Engineer: The target is a DUF3876 domain-containing protein from Gallionella sp.

Target sequence: MVLMSFSSSANAETPMVNKHLVRLLGKWESPQGAVIFNANRTCVYKGKKYICAIADGAIQIKKRKVVIVFPYRFQNGQLIISDRNISTAYTRVSYPH

Starting minibinder: SLEAVRREARRRIAEAKSLSEEEKELFRGTLDTLFRMAERDPAAGRRVLRENPDLYEDEPFAKILDLAAKPFGVLFDLARGYAVKEEERRRQ

Modelled complex:
Amino acid sequence: MVLMSFSSSANAETPMVNKHLVRLLGKWESPQGAVIFNANRTCVYKGKKYICAIADGAIQIKKRKVVIVFPYRFQNGQLIISDRNISTAYTRVSYPH
Amino acid sequence: SLEAVRREARRRIAEAKSLSEEEKELFRGTLDTLFRMAERDPAAGRRVLRENPDLYEDEPFAKILDLAAKPFGVLFDLARGYAVKEEERRRQ
């Protein structure tokens, strides 16, 4: 009976469980400033720390009583984040430790 | 229509006395973004709300998003309408 040792090592949670957050972890910079995404679901955006969550194509941060949604995509190795009607291209500067 | 729902949601934001003017502007921006995402890909709109529902629990945000769910069906079918449907199923 091979109920599945689940070989949890093989492909269970490690590579793909939170691919959206994993791809964003670390520090990114643009001429307009930096953004940092941390594994503990916090981010630094425009110099201030927020609780954040990542969904497919959307960065969500909580500011006071309101959640702000920032669409994002990757293009030519850059992270493009849309803040209202302005899109900013960020280049990765460092990875998480 | 989608425009009618968007207009009503914006009206309710304007009338929300519990929000500052800055918060109302942020909320209108969020609403616009969610509508655009849901129009292009309804599954993406559902994922944004469903995957992180604890972010959207504060009033009046929650009630206005409940309003917006009807035309798309997908914005709130898990977070808000789910409890109603569970209650309905248990009753039957």

Analyst: Every structure and binding outcome here is computed, with no experiment behind it.

Engineer: The first design puts glutamate in place of Asp54 and phenylalanine in place of Leu55, in binder helix 4. Asp54 grazes target Arg41 and Lys62; Leu55 rests against target Gln60 and Val67. What happens to binding?

Analyst: Predicted binding improves, making this the incumbent. Glu54 forms a salt bridge with target Arg41, while Phe55 spreads across the target's strands, adding Ile51, Cys52, Ala53, Ile61 and Lys62. Longer reach and greater burial could both contribute.

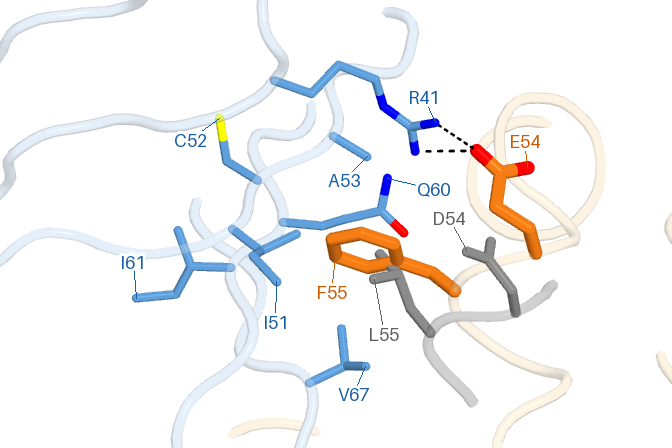
Phenylalanine replaces Leu55 and glutamate replaces Asp54 near target Arg41, Ile51, Gln60 and Val67, with old side chains gray, new ones orange and target residues blue. These views use one predicted model apiece and draw its polar contacts as dashes; the text follows the consensus of the predictions, so the two can differ.

Engineer: Would glutamine in place of Glu54 and glutamate in place of Asp58 be preferred? The old residues pair with target Arg41 and Lys62, respectively.

Analyst: No, the incumbent is predicted to bind far better. The variant has no reliable placement, so any role for the lost charge or longer acid is conjecture.

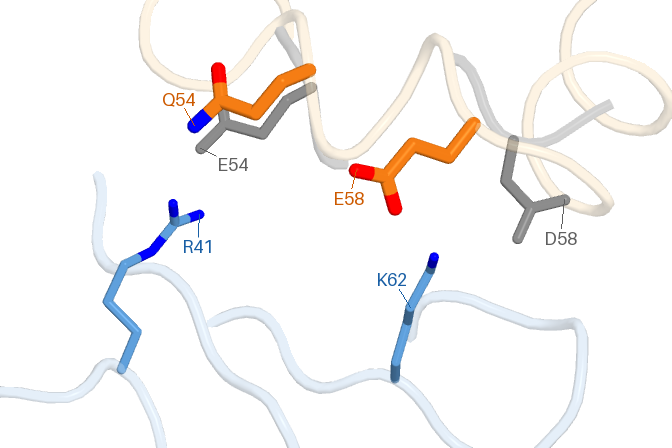
Gln54 and Glu58, overlaid on the earlier pose, with target Arg41 and Lys62.

Engineer: What is your verdict on aspartate in place of Leu26, in helix 2, with tyrosine in place of Phe55? Leu26 touches target Lys63, Val66 and Ile68; Phe55 covers the strand patch.

Analyst: Neutral; predicted binding is about flat, so the incumbent stays. Asp26 pairs with target Lys63. Tyr55 hydrogen-bonds to the backbone of target Cys52 and Ala53 but leaves Ile61. Burying its hydroxyl may offset the gains.

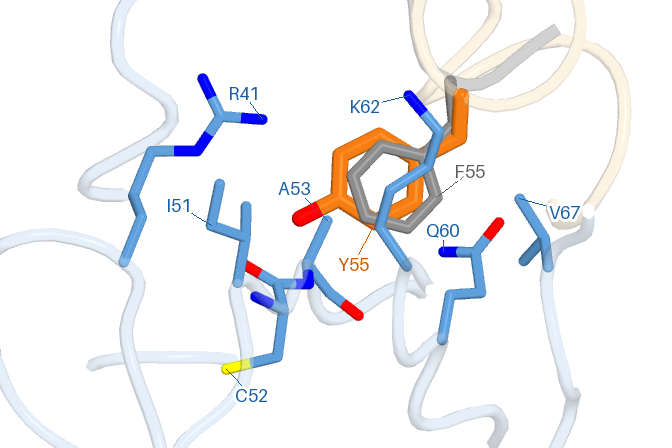
Tyrosine replaces Phe55 near target Cys52, Ala53 and Val67.

Engineer: Does aspartate in place of Leu26 help alongside isoleucine in place of Leu65? The latter leucine, in helix 5, has no steady target contact.

Analyst: Yes, predicted binding goes up, and both swaps carry forward. Asp26 bridges target Lys63 and Arg84 while still touching Ile68. An acid plausibly suits those basic neighbours, though Ile65, still off the interface, could contribute indirectly.

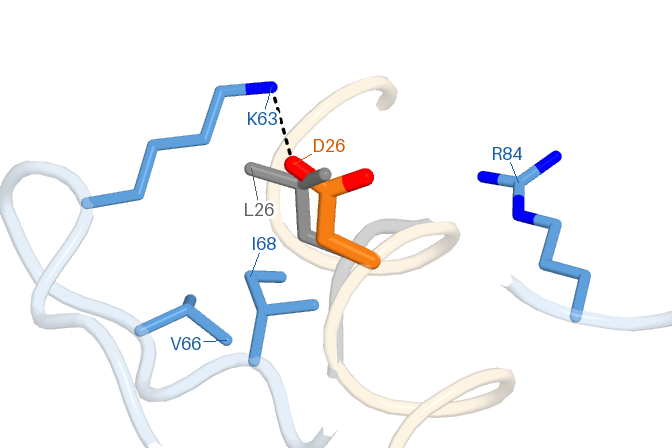
Aspartate replaces Leu26 near target Lys63, Ile68 and Arg84.

Engineer: With arginine in place of Phe55 and leucine in place of Phe61, would binding remain the same? Both rings meet target Val67, and Phe61 also touches Val66.

Analyst: No, it is predicted to fall sharply, with no dependable pose. Putting charge on a largely nonpolar patch while shrinking its other cover probably costs too much.

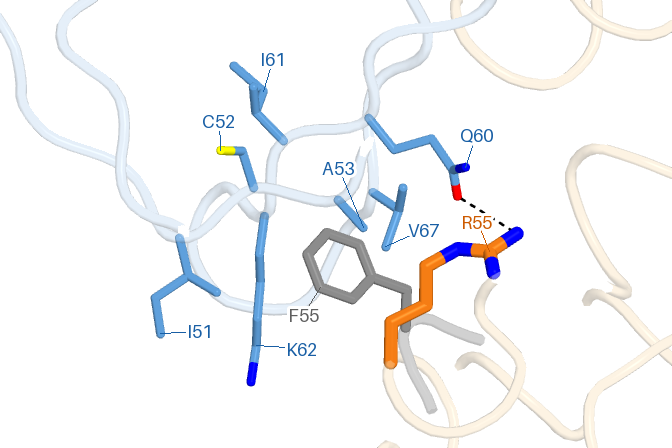
Arginine replaces Phe55 near target Ile51, Lys62 and Val67.

Engineer: What happens with aspartate in place of Glu23 and glutamate in place of Asp26? Glu23 leans on target Lys65; Asp26 bridges Lys63 and Arg84.

Analyst: Binding probably deteriorates in the model. Glu26 keeps those bridges, and Asp23 pairs with target Arg64 and touches Val66. The contacts don't explain the decline.

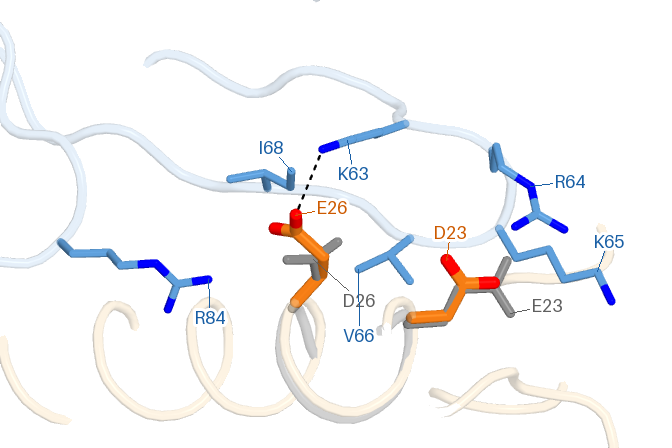
Asp23 and Glu26 with target Lys63, Arg64, Lys65 and Arg84.

Engineer: Would lysine in place of Thr33 and valine in place of Arg47 be preferred? Thr33 touches target Val69 and Pro71; Arg47, in helix 3, pairs with the target's loop residue Asp56.

Analyst: No, predictions favor the incumbent. Lys33 keeps its neighbours and adds a hydrogen bond to Val69's backbone, but Val47 only brushes target Ala55 and Asp56. The missing salt bridge may matter, as may lost contacts with target Lys65 and Pro71.

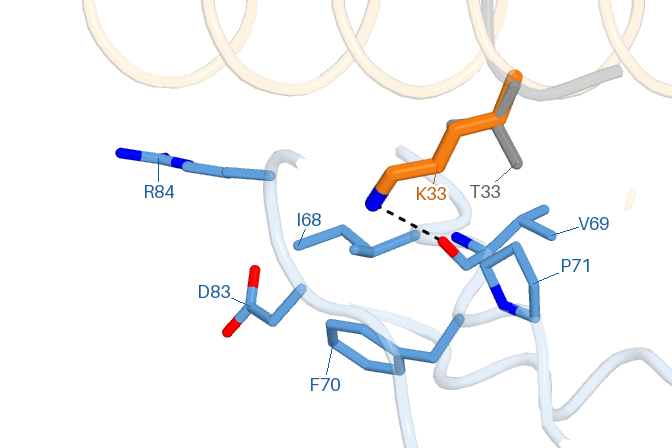
Lysine replaces Thr33 near target Val69, Pro71 and Arg84.

Engineer: Your verdict on glutamine in place of Glu23 and tryptophan in place of Asn52? Glu23 meets target Lys65; Asn52, in a loop, touches target Ala53 and hydrogen-bonds to Gln60.

Analyst: Strongly unfavourable; predicted binding drops a long way. Gln23 shifts to target Val66, and Trp52 lies against Arg41 and Ala53 without the Gln60 bond. Binder contacts with target Lys65 and the Asp56 backbone also disappear, suggesting a disturbed fit.

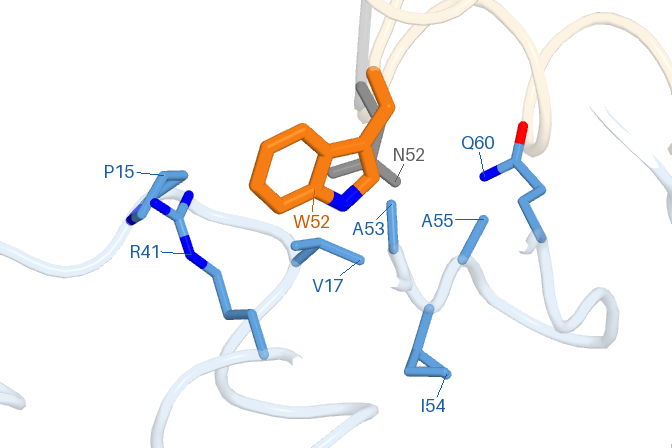
Tryptophan replaces Asn52 near target Arg41, Ala53 and Gln60.

Engineer: Does tyrosine in place of both Glu23 and Asn52, with those same starting contacts, help?

Analyst: No, predicted binding is much worse, and no trustworthy pose emerges. Both designs remove an acid beside a basic target loop and add bulk at 52; either could be responsible.

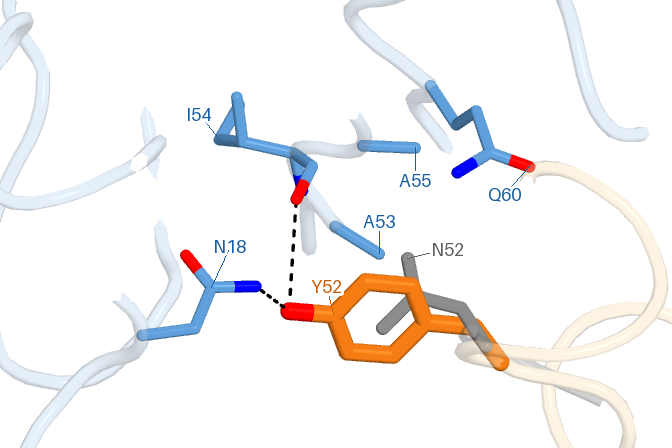
Tyrosine replaces Asn52 near target Ala53, Ala55 and Gln60.

Engineer: With glycine in place of Ser18 and alanine in place of Glu57, would binding stay the same? Ser18's loop backbone hydrogen-bonds to target Lys65; Glu57 has no lasting target partner.

Analyst: No, it is predicted to increase, giving a new incumbent. Gly18 bonds to target Arg64 instead, binder Glu23 leaves Lys65, and Ala57 stays clear. Glycine may let the loop settle better, but the swaps aren't separated.

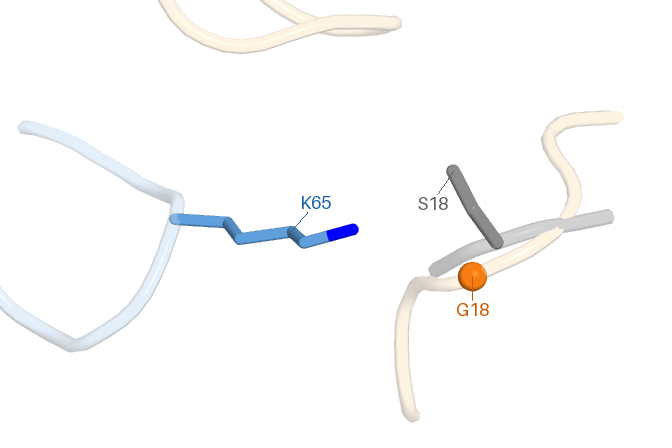
Glycine replaces Ser18 near target Lys65.

Engineer: What happens with arginine in place of Glu25, in helix 2, and alanine in place of Lys85, in helix 6? Neither old residue holds a target contact.

Analyst: Predicted binding stays roughly level, and neither swap is kept. Arg25 finds no partner and Ala85 merely skims target Met1, consistent with peripheral positions.

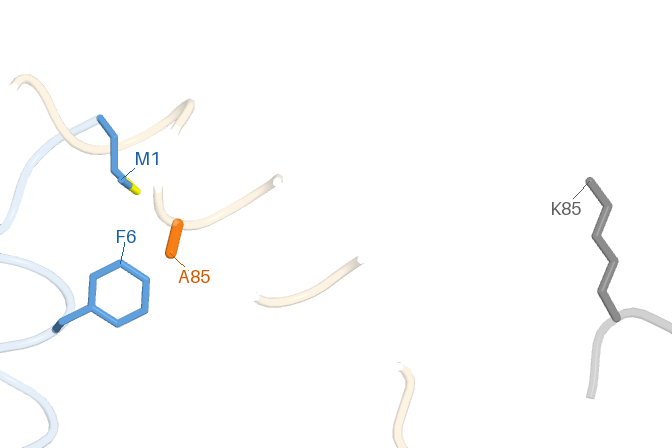
Alanine replaces Lys85 near target Met1 and Phe6, with the old binder overlaid on the new pose.

Engineer: Would aspartate in place of Glu22 and glycine in place of Asp58 be preferred? Those acids pair with target Lys63 and Lys62, respectively.

Analyst: No, the incumbent is expected to bind better. Both salt bridges vanish, as does binder Asn52's bond to target Gln60. Aspartate is presumably too short here, and glycine has no side chain to offer.

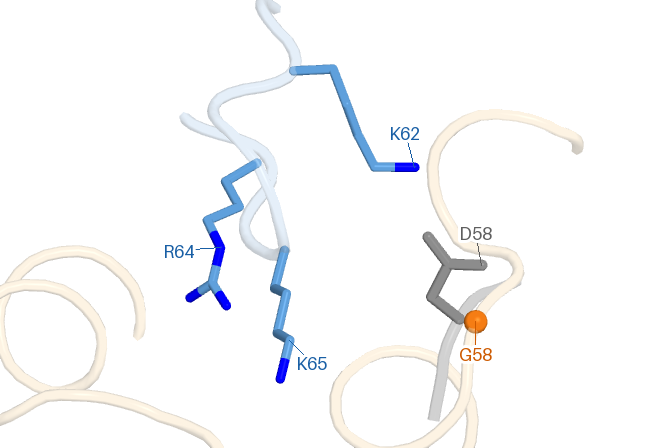
Glycine replaces Asp58 near target Lys62, Arg64 and Lys65.

Engineer: Your verdict on threonine in place of Gly18 and valine in place of Thr30? Gly18 bonds to target Arg64; Thr30, in helix 2, hydrogen-bonds to target Val67's backbone.

Analyst: Very unfavourable; predicted binding plunges, leaving the pose uncertain. Valine resembles threonine but lacks the hydroxyl that satisfies the strand backbone. Thr18 might also constrain the loop.

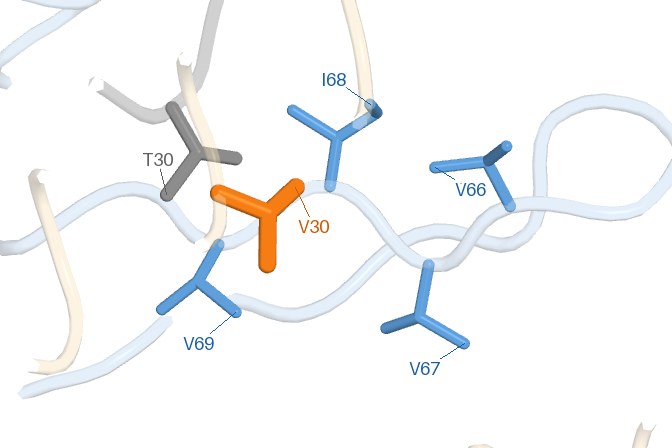
Valine replaces Thr30 near target Val67, Ile68 and Val69.

Engineer: Does serine in place of Asp26, with leucine in place of Phe55, help? Asp26 holds target Lys63 and Arg84; Phe55 covers the strands.

Analyst: No, modelled binding is worse. Ser26 loses its salt bridges. Leu55 bonds through its backbone to target Lys62 but gives up Ile51, Cys52 and Ile61. Reduced charge pairing and burial both fit the decline.

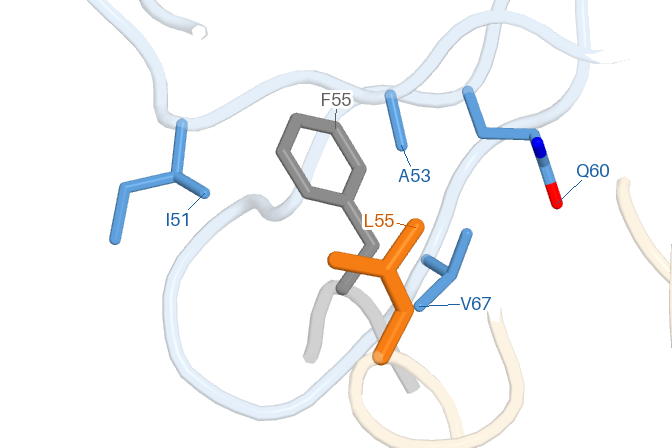
Leucine replaces Phe55 near target Ile51, Ala53, Gln60 and Val67, with the old binder overlaid on the new pose.

Engineer: With leucine in place of Thr30 and arginine in place of Phe76, would binding hold? Thr30 bonds to target Val67; Phe76 sits in a loop off the interface.

Analyst: No, a large decrease is predicted. Leu30 touches target Val69 but cannot make that bond, and Arg76 finds no target partner. Both designs lacking Thr30 fare badly, implicating its hydroxyl, though each carries another swap.

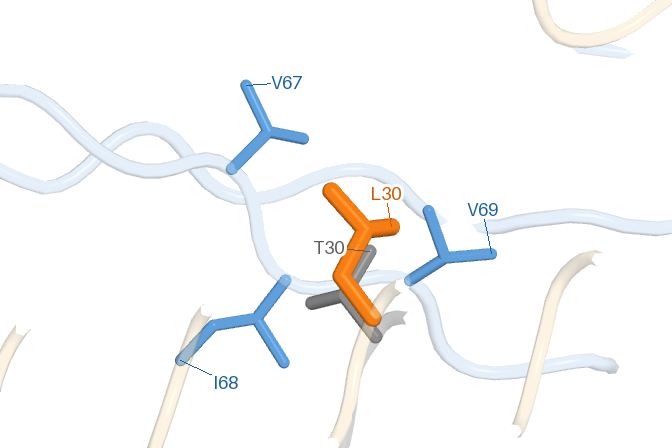
Leucine replaces Thr30 near target Val67, Ile68 and Val69.

Engineer: What happens with isoleucine in place of Leu19 and valine in place of Glu59? Both are loop residues; Leu19 rests on target Lys65, which Glu59 only grazes.

Analyst: Predicted binding deteriorates greatly. Val59 takes up Lys65 while Ile19 loses it, and binder Gly18 and Asn52 lose their bonds to target Arg64 and Gln60. Branching close to the backbone may reshape these loops.

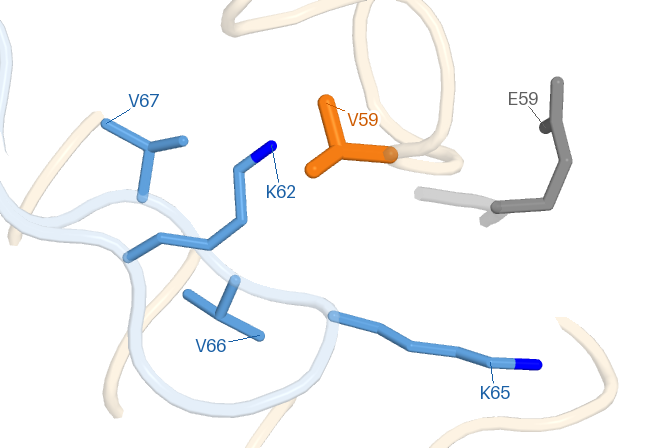
Valine replaces Glu59 near target Lys62 and Lys65, with the old binder overlaid on the new pose.

Engineer: Would phenylalanine in place of Gly45, in helix 3, and glutamine in place of Leu75, in a loop, be preferred? Neither old residue steadily touches the target.

Analyst: Yes, the variant is predicted to bind better and becomes the incumbent. Neither new residue engages the target, so contacts offer no explanation; an effect on the binder's fold is possible.

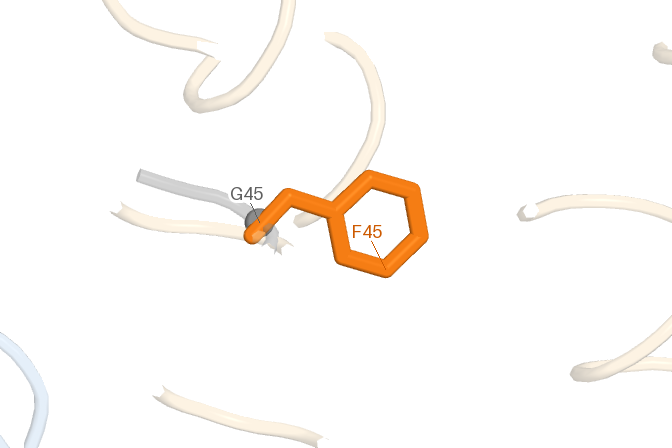
Phenylalanine replaces Gly45, with no target residue close enough to draw.

Engineer: Which design is best overall?

Analyst: That one, predicted to bind far better than the start, with a confidently modelled interface. It carries Gly18, Asp26, Phe45, Glu54, Phe55, Ala57, Ile65 and Gln75, although Glu54's early salt bridge no longer appears.

Final sequence: SLEAVRREARRRIAEAKGLSEEEKEDFRGTLDTLFRMAERDPAAFRRVLRENPEFYADEPFAKIIDLAAKPFGVQFDLARGYAVKEEERRRQ

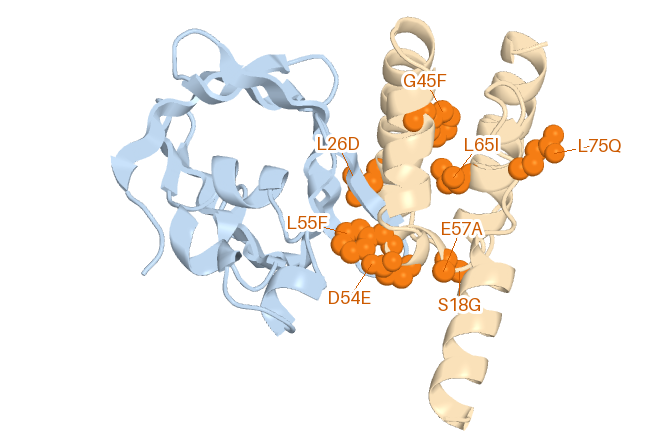
The final complex, with the target pale blue, the binder pale orange and changed side chains as orange spheres.

Engineer: What does this target want from a binder?

Analyst: The predictions favor aromatic cover on its strands, flanked by complementary charges. Binder Phe55 spans target Ile51 to Ala53, Gln60 to Lys62, and Val67, which Tyr56 and Phe61 also touch. Thr30 offers a hydroxyl to Val67's backbone. Binder Glu22, Glu23, Asp26 and Asp58 meet the target's basic Lys62, Lys63, Arg64 and Arg84, while binder Arg47 answers target Asp56. Glycine and leucine suit binder loop positions 18 and 19.

Because the swaps come in pairs, individual credit remains an inference. Still, the predictions argue against removing those charges or changing the acids' lengths, nonpolar residues at 30, bulky rings at 52, and a smaller or charged residue at 55.